How do you hold on to a surface that is oily in one place and bristling with positive charge in the next? That is the problem here. The target is a bacterial DUF433 domain-containing protein. Its site is built from helices and the loops between them, with greasy side chains set among many lysines and arginines and only an occasional acid. A binder must cover the grease without burying charge that has no partner.

Our binder is a 90-residue bundle of four helices. Helix 1 and helix 2 face the end of the target chain, and helix 3 runs across its earlier helices. Everything below, structures and shifts in binding alike, is computed by a model, not measured at a bench, so whether any of these designs truly binds is unknown. Each mutant is built on the running best, which changes only when a mutant is predicted to beat it.

Target: MNYLATGYKHIQLDENHVPIIEGSTMKVVELITSHITYGWSPEELHFQYPHVALGKIYSALAYYWDHQTALDSDMKQRLEKVKTLQHQAPQSRITQKLKERGVIS

Starting binder: MSEKEFYEDMLELAEEIYELMEKHVGDKEIMQNNIYALTKVVKKVIEYRYKTEAAELLEAALYLMFLENPKAAISYAEKFIKELEEILKQ

## I17W with T52L

What happens when I17, on the binder's helix 1, becomes a much larger tryptophan, while T52, in a loop, becomes leucine? Predicted affinity falls sharply, and the start remains the running best. I17 packs on the target's I94; W17 leaves it for L98. Nearby, L13 loses L98, and E16 loses its packing on I94 and K97. L52 only grazes I36, much as T52 only grazed T37. The bulk of tryptophan may be crowding helix 1 out of place, but the two edits come together, so the blame can't be assigned.

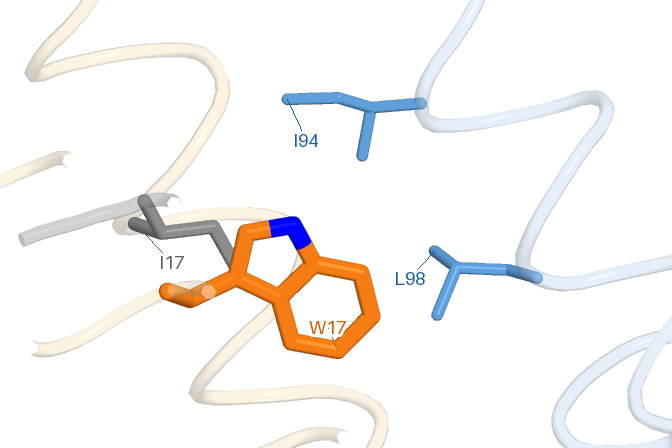
I17W beside the target's I94 and L98, with the old side chain in gray, the new one in orange and the target's residues in blue. In every panel, a dashed line is a polar contact in that particular model; some don't hold up in repeat predictions, and the text doesn't count them.

## M65K

M65 sits on helix 3 and packs on E30, one of the target's few acids here. Should an oily side chain stay there, or would lysine serve better? Lysine is favored by the calculation, and this mutant becomes the running best. The contacts don't fully say why: K65 makes no steady contact in this model, and two small contacts elsewhere, from A61 and K79, disappear. A reasonable inference is that a positive charge suits the neighborhood of an acid better than methionine does.

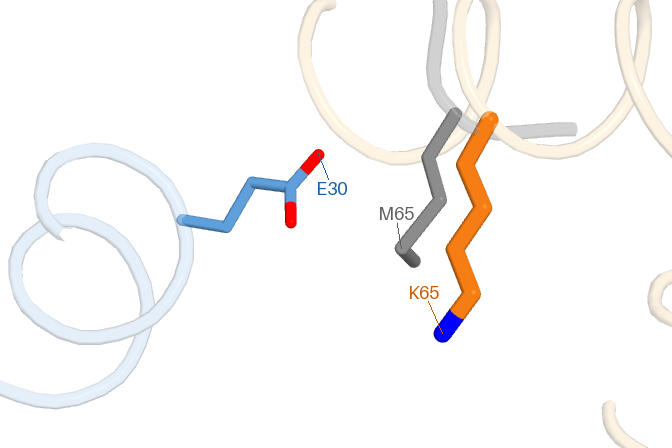
M65K near the target's E30.

## L58K with S75K

Now two more lysines: one replaces L58, in the middle of helix 3, and one replaces S75, on helix 4. Can a surface already rich in positive charge accept them? Predicted affinity rises, and the pair is carried forward. L58 packs on the target's T33, T37 and Y38. K58 keeps all three and adds hydrogen bonds to S34 and Y49, so a likely reason is that its long chain still covers the surface while its charged end finds polar partners. Position 75 touches nothing steadily before or after, yet without the single edits its share stays unknown.

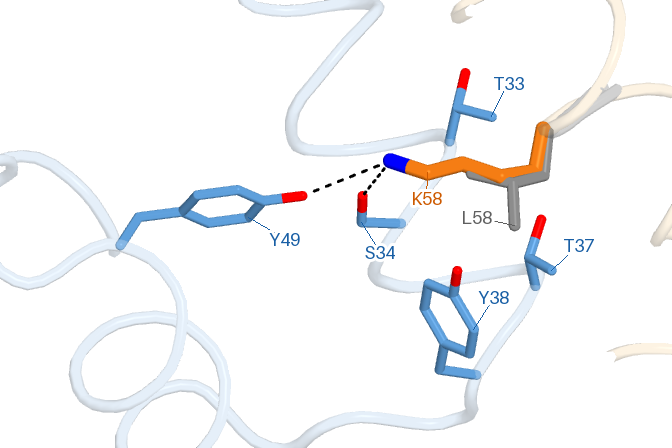
L58K among the target's T33, S34, T37, Y38 and Y49.

## Y36F

Y36, on helix 2, lies against the target's Q86, A89 and P90. If phenylalanine takes its place, losing only the hydroxyl, does the binder miss it? Predicted affinity hardly moves, and the running best stands. F36 packs on the same three residues, and the hydroxyl had no hydrogen bond to the target to lose. The ring appears to do the work.

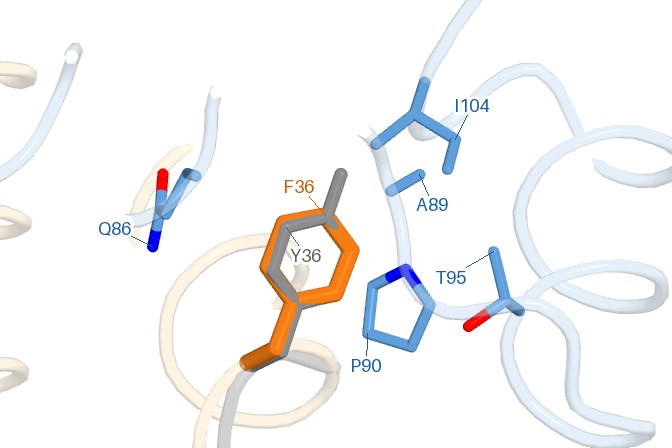
Y36F with the target's Q86, A89, P90, T95 and I104.

## L57M

L57, on helix 3, packs on the target's M75 and L79. Does it matter if this oily side chain becomes methionine, which is oily too but more flexible? The calculation neither favors nor disfavors the edit, so the running best is unchanged. M57 keeps M75, gives up L79 and picks up T33, while neighboring E56 gains a salt bridge with K83. One greasy side chain probably stands in for another here.

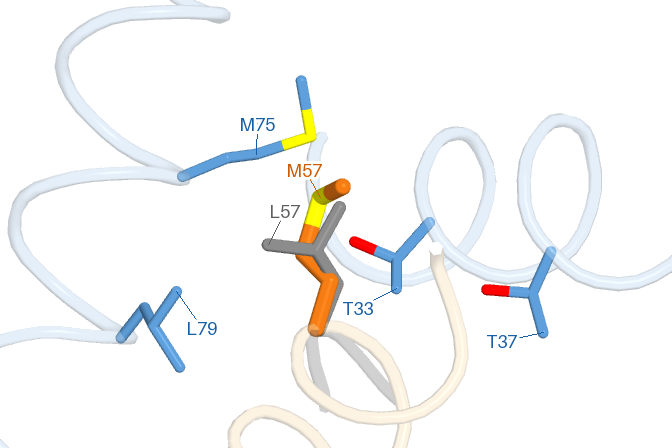
L57M near the target's T33, T37, M75 and L79.

## L64Y with Y76L

Suppose L64, on helix 3, becomes tyrosine, and Y76, on helix 4, becomes leucine. Is an aromatic ring more useful at 64 than at 76? This mutant is strongly disfavored by the calculation, and the running best stays put. Y64 still packs on the target's R78, K81 and V82, just as L64 does, and Y76 was only brushing Y38 before L76 lost touch altogether. The larger losses lie elsewhere: N33 leaves P90, and Y36 leaves both A89 and P90. The extra size at 64 could be responsible, but the paired edit keeps that uncertain.

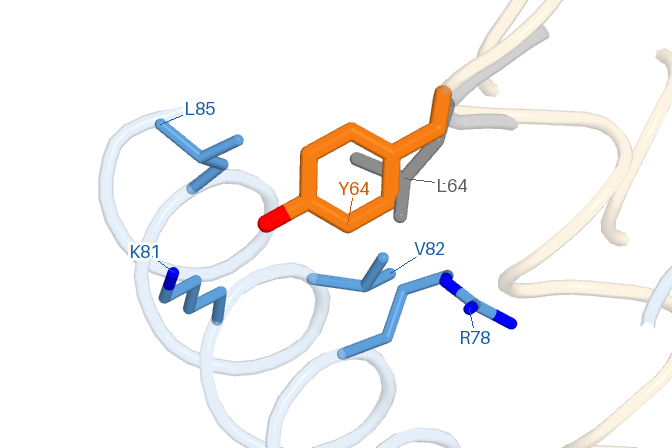
L64Y with the target's R78, K81, V82 and L85.

## A54L

A54 begins helix 3, and its backbone makes a hydrogen bond to the target's T37. Would a larger, oilier leucine find more to hold? Predicted affinity stays about level, so A54 remains in the running best. L54 loses the hydrogen bond and only grazes I36 and T37. Other contacts appear, including a salt bridge from E68 to K27, and these may offset the loss.

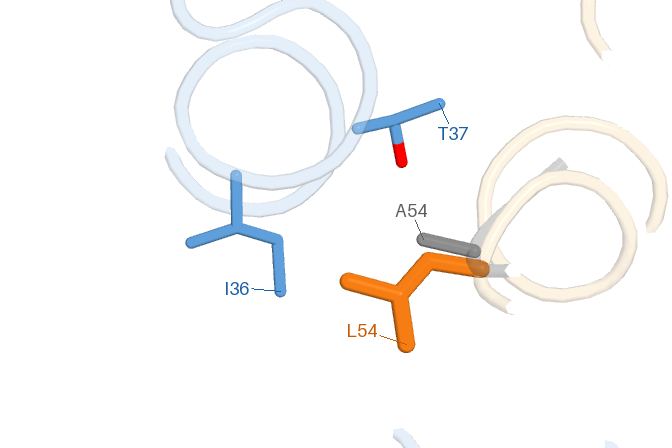
A54L beside the target's I36 and T37.

## D9N

On helix 1, D9 forms a salt bridge with the target's R101. What does it cost to take away the negative charge and keep nearly the same shape? Almost nothing: predicted affinity neither increases nor decreases appreciably, and D9 stays. N9 barely reaches R101. E12 also pairs with that arginine in the running best, which may be why one lost charge goes unnoticed.

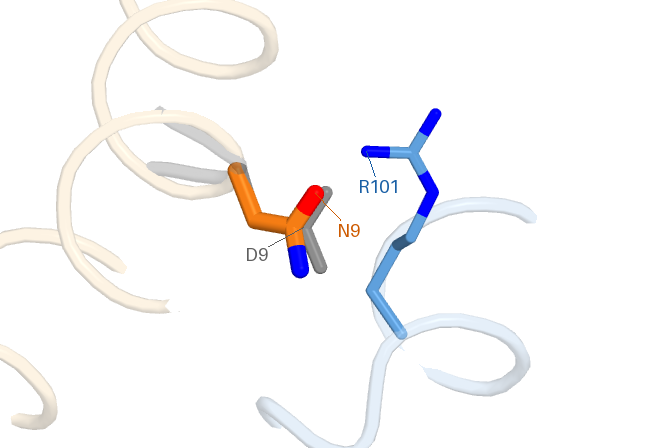
D9N with the target's R101.

## E16Q

The same question applies one turn further along and more. E16 packs on the target's I94 and K97 and forms a salt bridge with K97; does glutamine do as well? By the calculation it does, with no real change, and the running best is kept. Q16 loses I94 but still packs on K97, and it swaps the salt bridge for a hydrogen bond. That polar replacement is probably enough.

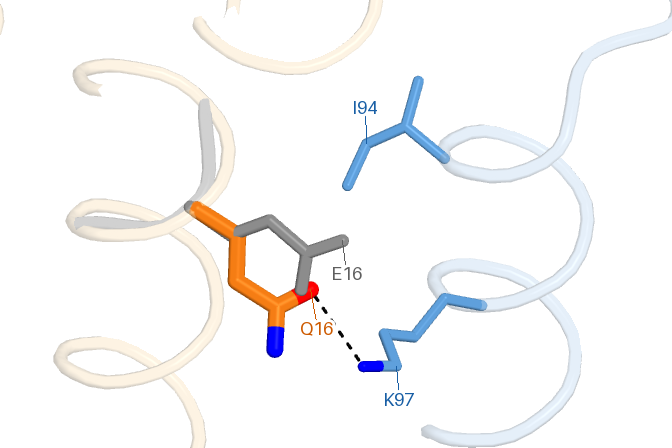
E16Q with the target's I94 and K97.

## A54K

Back to the start of helix 3. Leucine makes no difference at 54, so is lysine equally harmless? No: predicted affinity drops steeply, and A54 is retained. The whole pose shifts. K54 has no steady contact, the backbone hydrogen bond to T37 is gone, and K40 loses its hydrogen bond to Q86 and ends up near K83, a like charge. Since leucine is tolerated here, size alone doesn't explain the fall; the added charge is the likelier culprit.

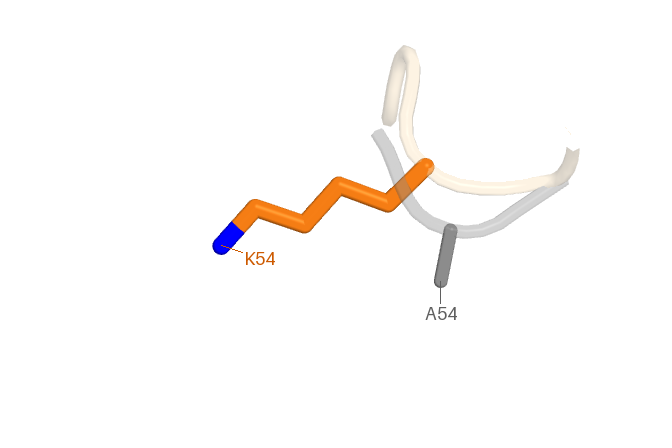
A54K, with the old binder laid onto the new pose; no target residue is close enough to be drawn.

## N33L with A60M

What if two positions turn oilier at once, N33 on helix 2 becoming leucine and A60 on helix 3 becoming methionine? Predicted affinity decreases greatly, and neither edit is carried forward. N33 packs on the target's P90 and S92, whereas L33 moves to I94 and T95. A60 packs on L79 and V82, whereas M60 keeps L79 and trades V82 for M75. Y36 also leaves P90, and K40 leaves L98. Added bulk may be disturbing a close fit, though we can't tell at which position.

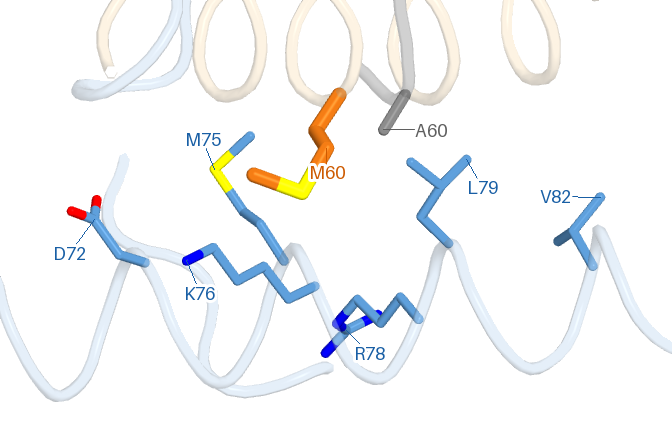
A60M near the target's D72, M75, K76, R78, L79 and V82.

## E12L

E12, on helix 1, is the other partner of the target's R101. Does leucine, with no charge at all, weaken the grip? Predicted affinity stays where it was, and so does the running best. The salt bridge vanishes and L12 touches nothing steadily. D9 can still pair with R101, a plausible reason for the indifference.

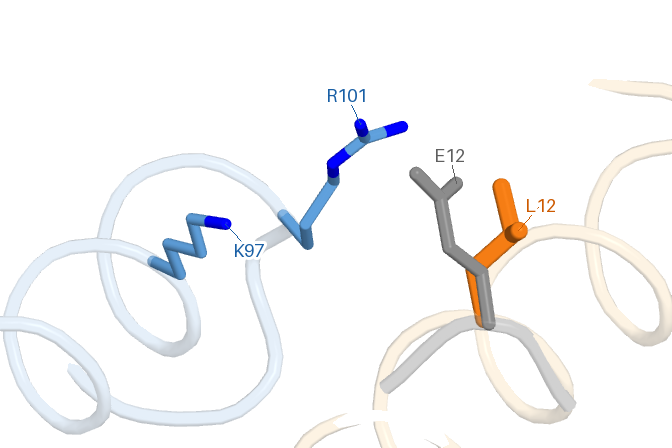
E12L with the target's K97 and R101.

## E56I

E56, on helix 3, packs on the target's L79. Against a greasy partner, is isoleucine an improvement on an acid? The calculation sees no meaningful difference, and E56 stays. I56 packs on L79 as before, while L57 lets go of that same leucine and E68 gains a salt bridge with K27. The contacts largely trade places, which fits the flat result.

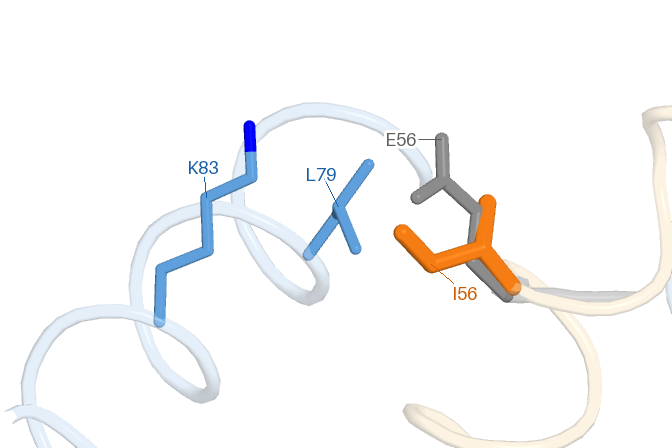
E56I beside the target's L79 and K83.

## A61Y

A61, on helix 3, just grazes the target's T33 and R78. Is there room for something as large as tyrosine? There is: predicted affinity increases, and this mutant becomes the running best. Y61 packs on V29, E30 and R78 and forms a hydrogen bond to E30. Two contacts are lost elsewhere, E16 with K97 and L57 with L79. The likely gain is a broad ring, with a polar group, covering surface that alanine leaves almost bare.

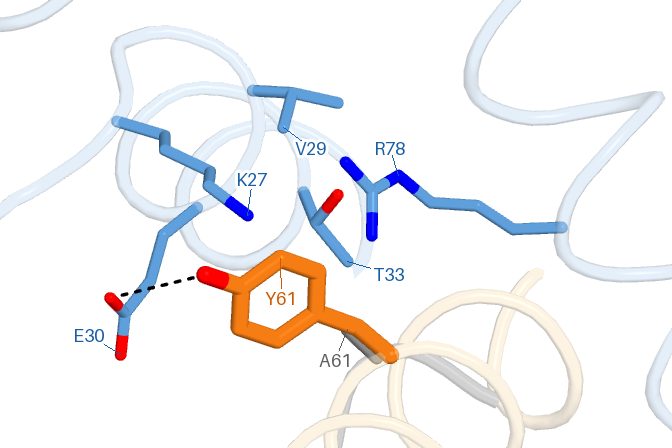
A61Y among the target's K27, V29, E30, T33 and R78.

## K44S

K44, on helix 2, packs on the target's V103 and makes a hydrogen bond to the backbone of G102. How much does the binder depend on that long side chain? Little, it seems: predicted affinity is essentially unchanged, and K44 stays. S44 barely reaches V103 and loses the hydrogen bond, while E16 regains its packing on K97. This contact looks dispensable.

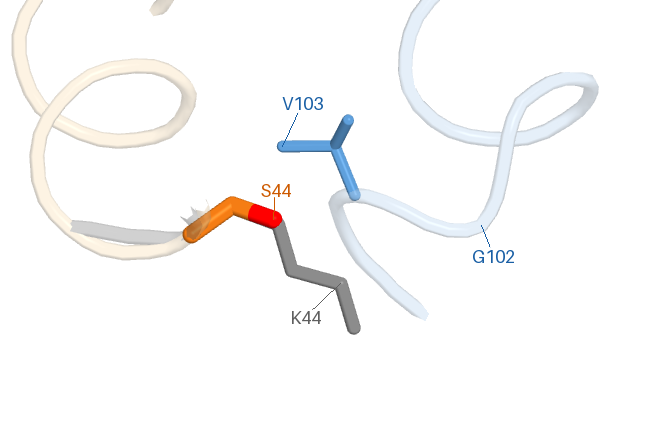
K44S with the target's G102 and V103.

## V41M

V41, also on helix 2, packs on the target's L98. Does a longer oily side chain hold that leucine better? Predicted affinity shows no clear shift, so V41 keeps its place. M41 packs on L98 too. Around it, E16 gains K97, while N33 loses P90 and K40 loses L98. The oily character is preserved, which probably matters more than the exact shape.

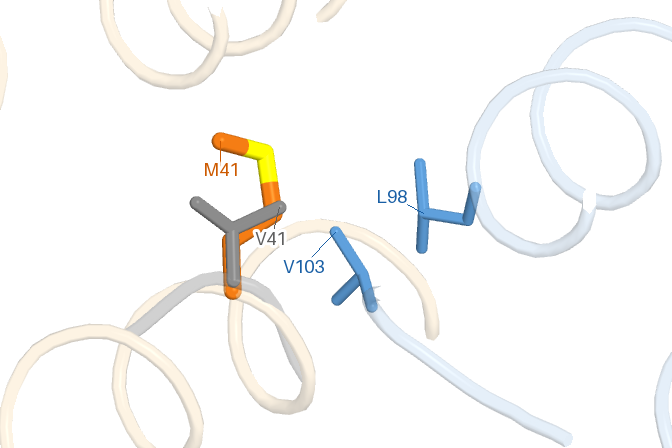
V41M near the target's L98 and V103.

## N33R with Y36K

Y36 can spare its hydroxyl, but can it spare its ring? Here it becomes lysine while N33, on the same helix, becomes arginine. The pair is disfavored by the calculation, and the running best holds. K36 keeps Q86, adding a hydrogen bond to its backbone, but loses A89 and P90. R33 keeps S92 and loses P90. Giving up the ring's oily surface is a fair suspect, though the edit at 33 may share the blame.

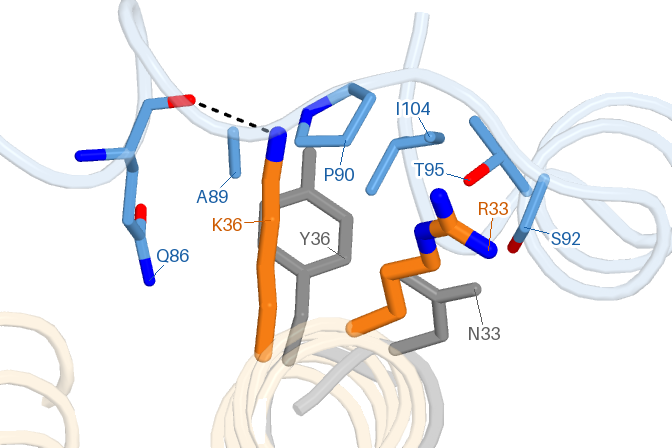
Y36K and N33R with the target's Q86, A89, P90, S92, T95 and I104.

## Y63N

Last, Y63, on helix 3, packs on the target's V82, L85 and Q86. What if this ring gives way to small, polar asparagine? Predicted affinity falls a long way, and Y63 stays. N63 holds only V82. Farther off, N33 and Y36 both leave P90, and A37 leaves L98. This edit stands alone, so the loss belongs to it, and the missing oily surface is the probable reason.

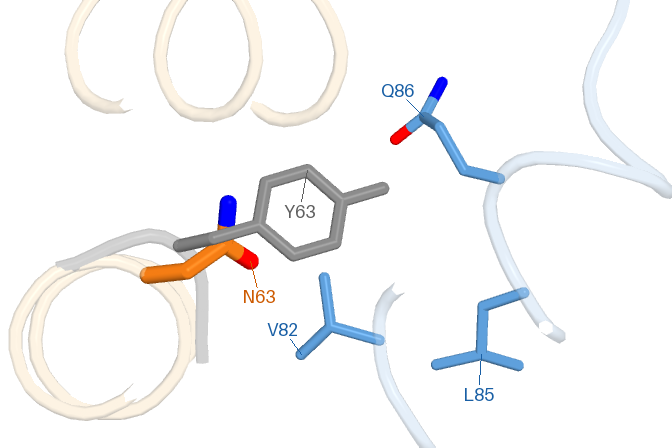
Y63N with the target's V82, L85 and Q86.

## What this target wants

The overall best is therefore the A61Y mutant, which carries M65K, L58K, S75K and A61Y together. Its predicted affinity is far higher than that of the start. In its final model, K65 does form a salt bridge with the target's E30.

Final binder: MSEKEFYEDMLELAEEIYELMEKHVGDKEIMQNNIYALTKVVKKVIEYRYKTEAAELKEAYLYLKFLENPKAAIKYAEKFIKELEEILKQ

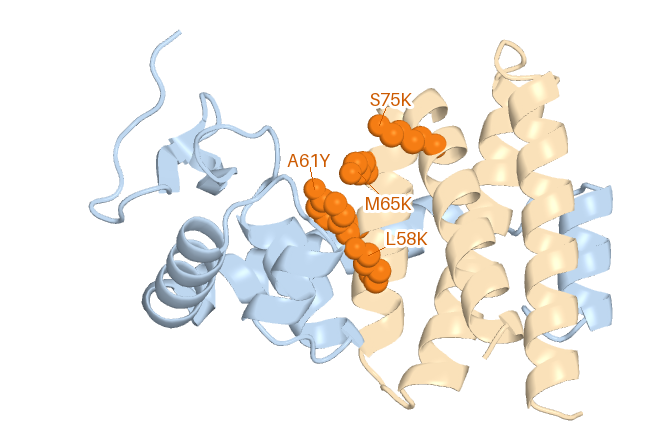
The whole final complex, target in pale blue and binder in pale orange, with the side chains that differ from the start shown as orange spheres.

So what do the predictions favor? Above all, a well-fitted helix 3. Position 63 needs a large aromatic side chain against V82, L85 and Q86; asparagine is too little. Position 61 rewards tyrosine, which covers V29 and R78 and reaches E30. Position 65 prefers lysine to methionine beside that same acid. Lysine at 58 looks good among T33, S34, T37, Y38 and Y49, though it arrived with S75K and the credit is shared.

On helix 2, position 36 wants an aromatic ring, with or without the hydroxyl; lysine looks poor there, subject to the doubt about its partner edit. Position 41 accepts either valine or methionine against L98.

Some positions are forgiving. Single edits at 9, 12 and 16 each weaken a charged contact with R101 or K97 at no predicted cost, but losing several at once is untested. Positions 44, 56 and 57 also tolerate the edits seen here.

What should be avoided? Lysine at 54, where alanine and leucine both serve. Be wary, too, of extra bulk at 17, 60 and 64, and of replacing N33: each such edit appears only in a pair that fared badly, so these are cautions, not rules. The broad lesson is to match each patch: rings and oily chains over the grease, lysine near the rare acid, and no new charge where it finds no partner.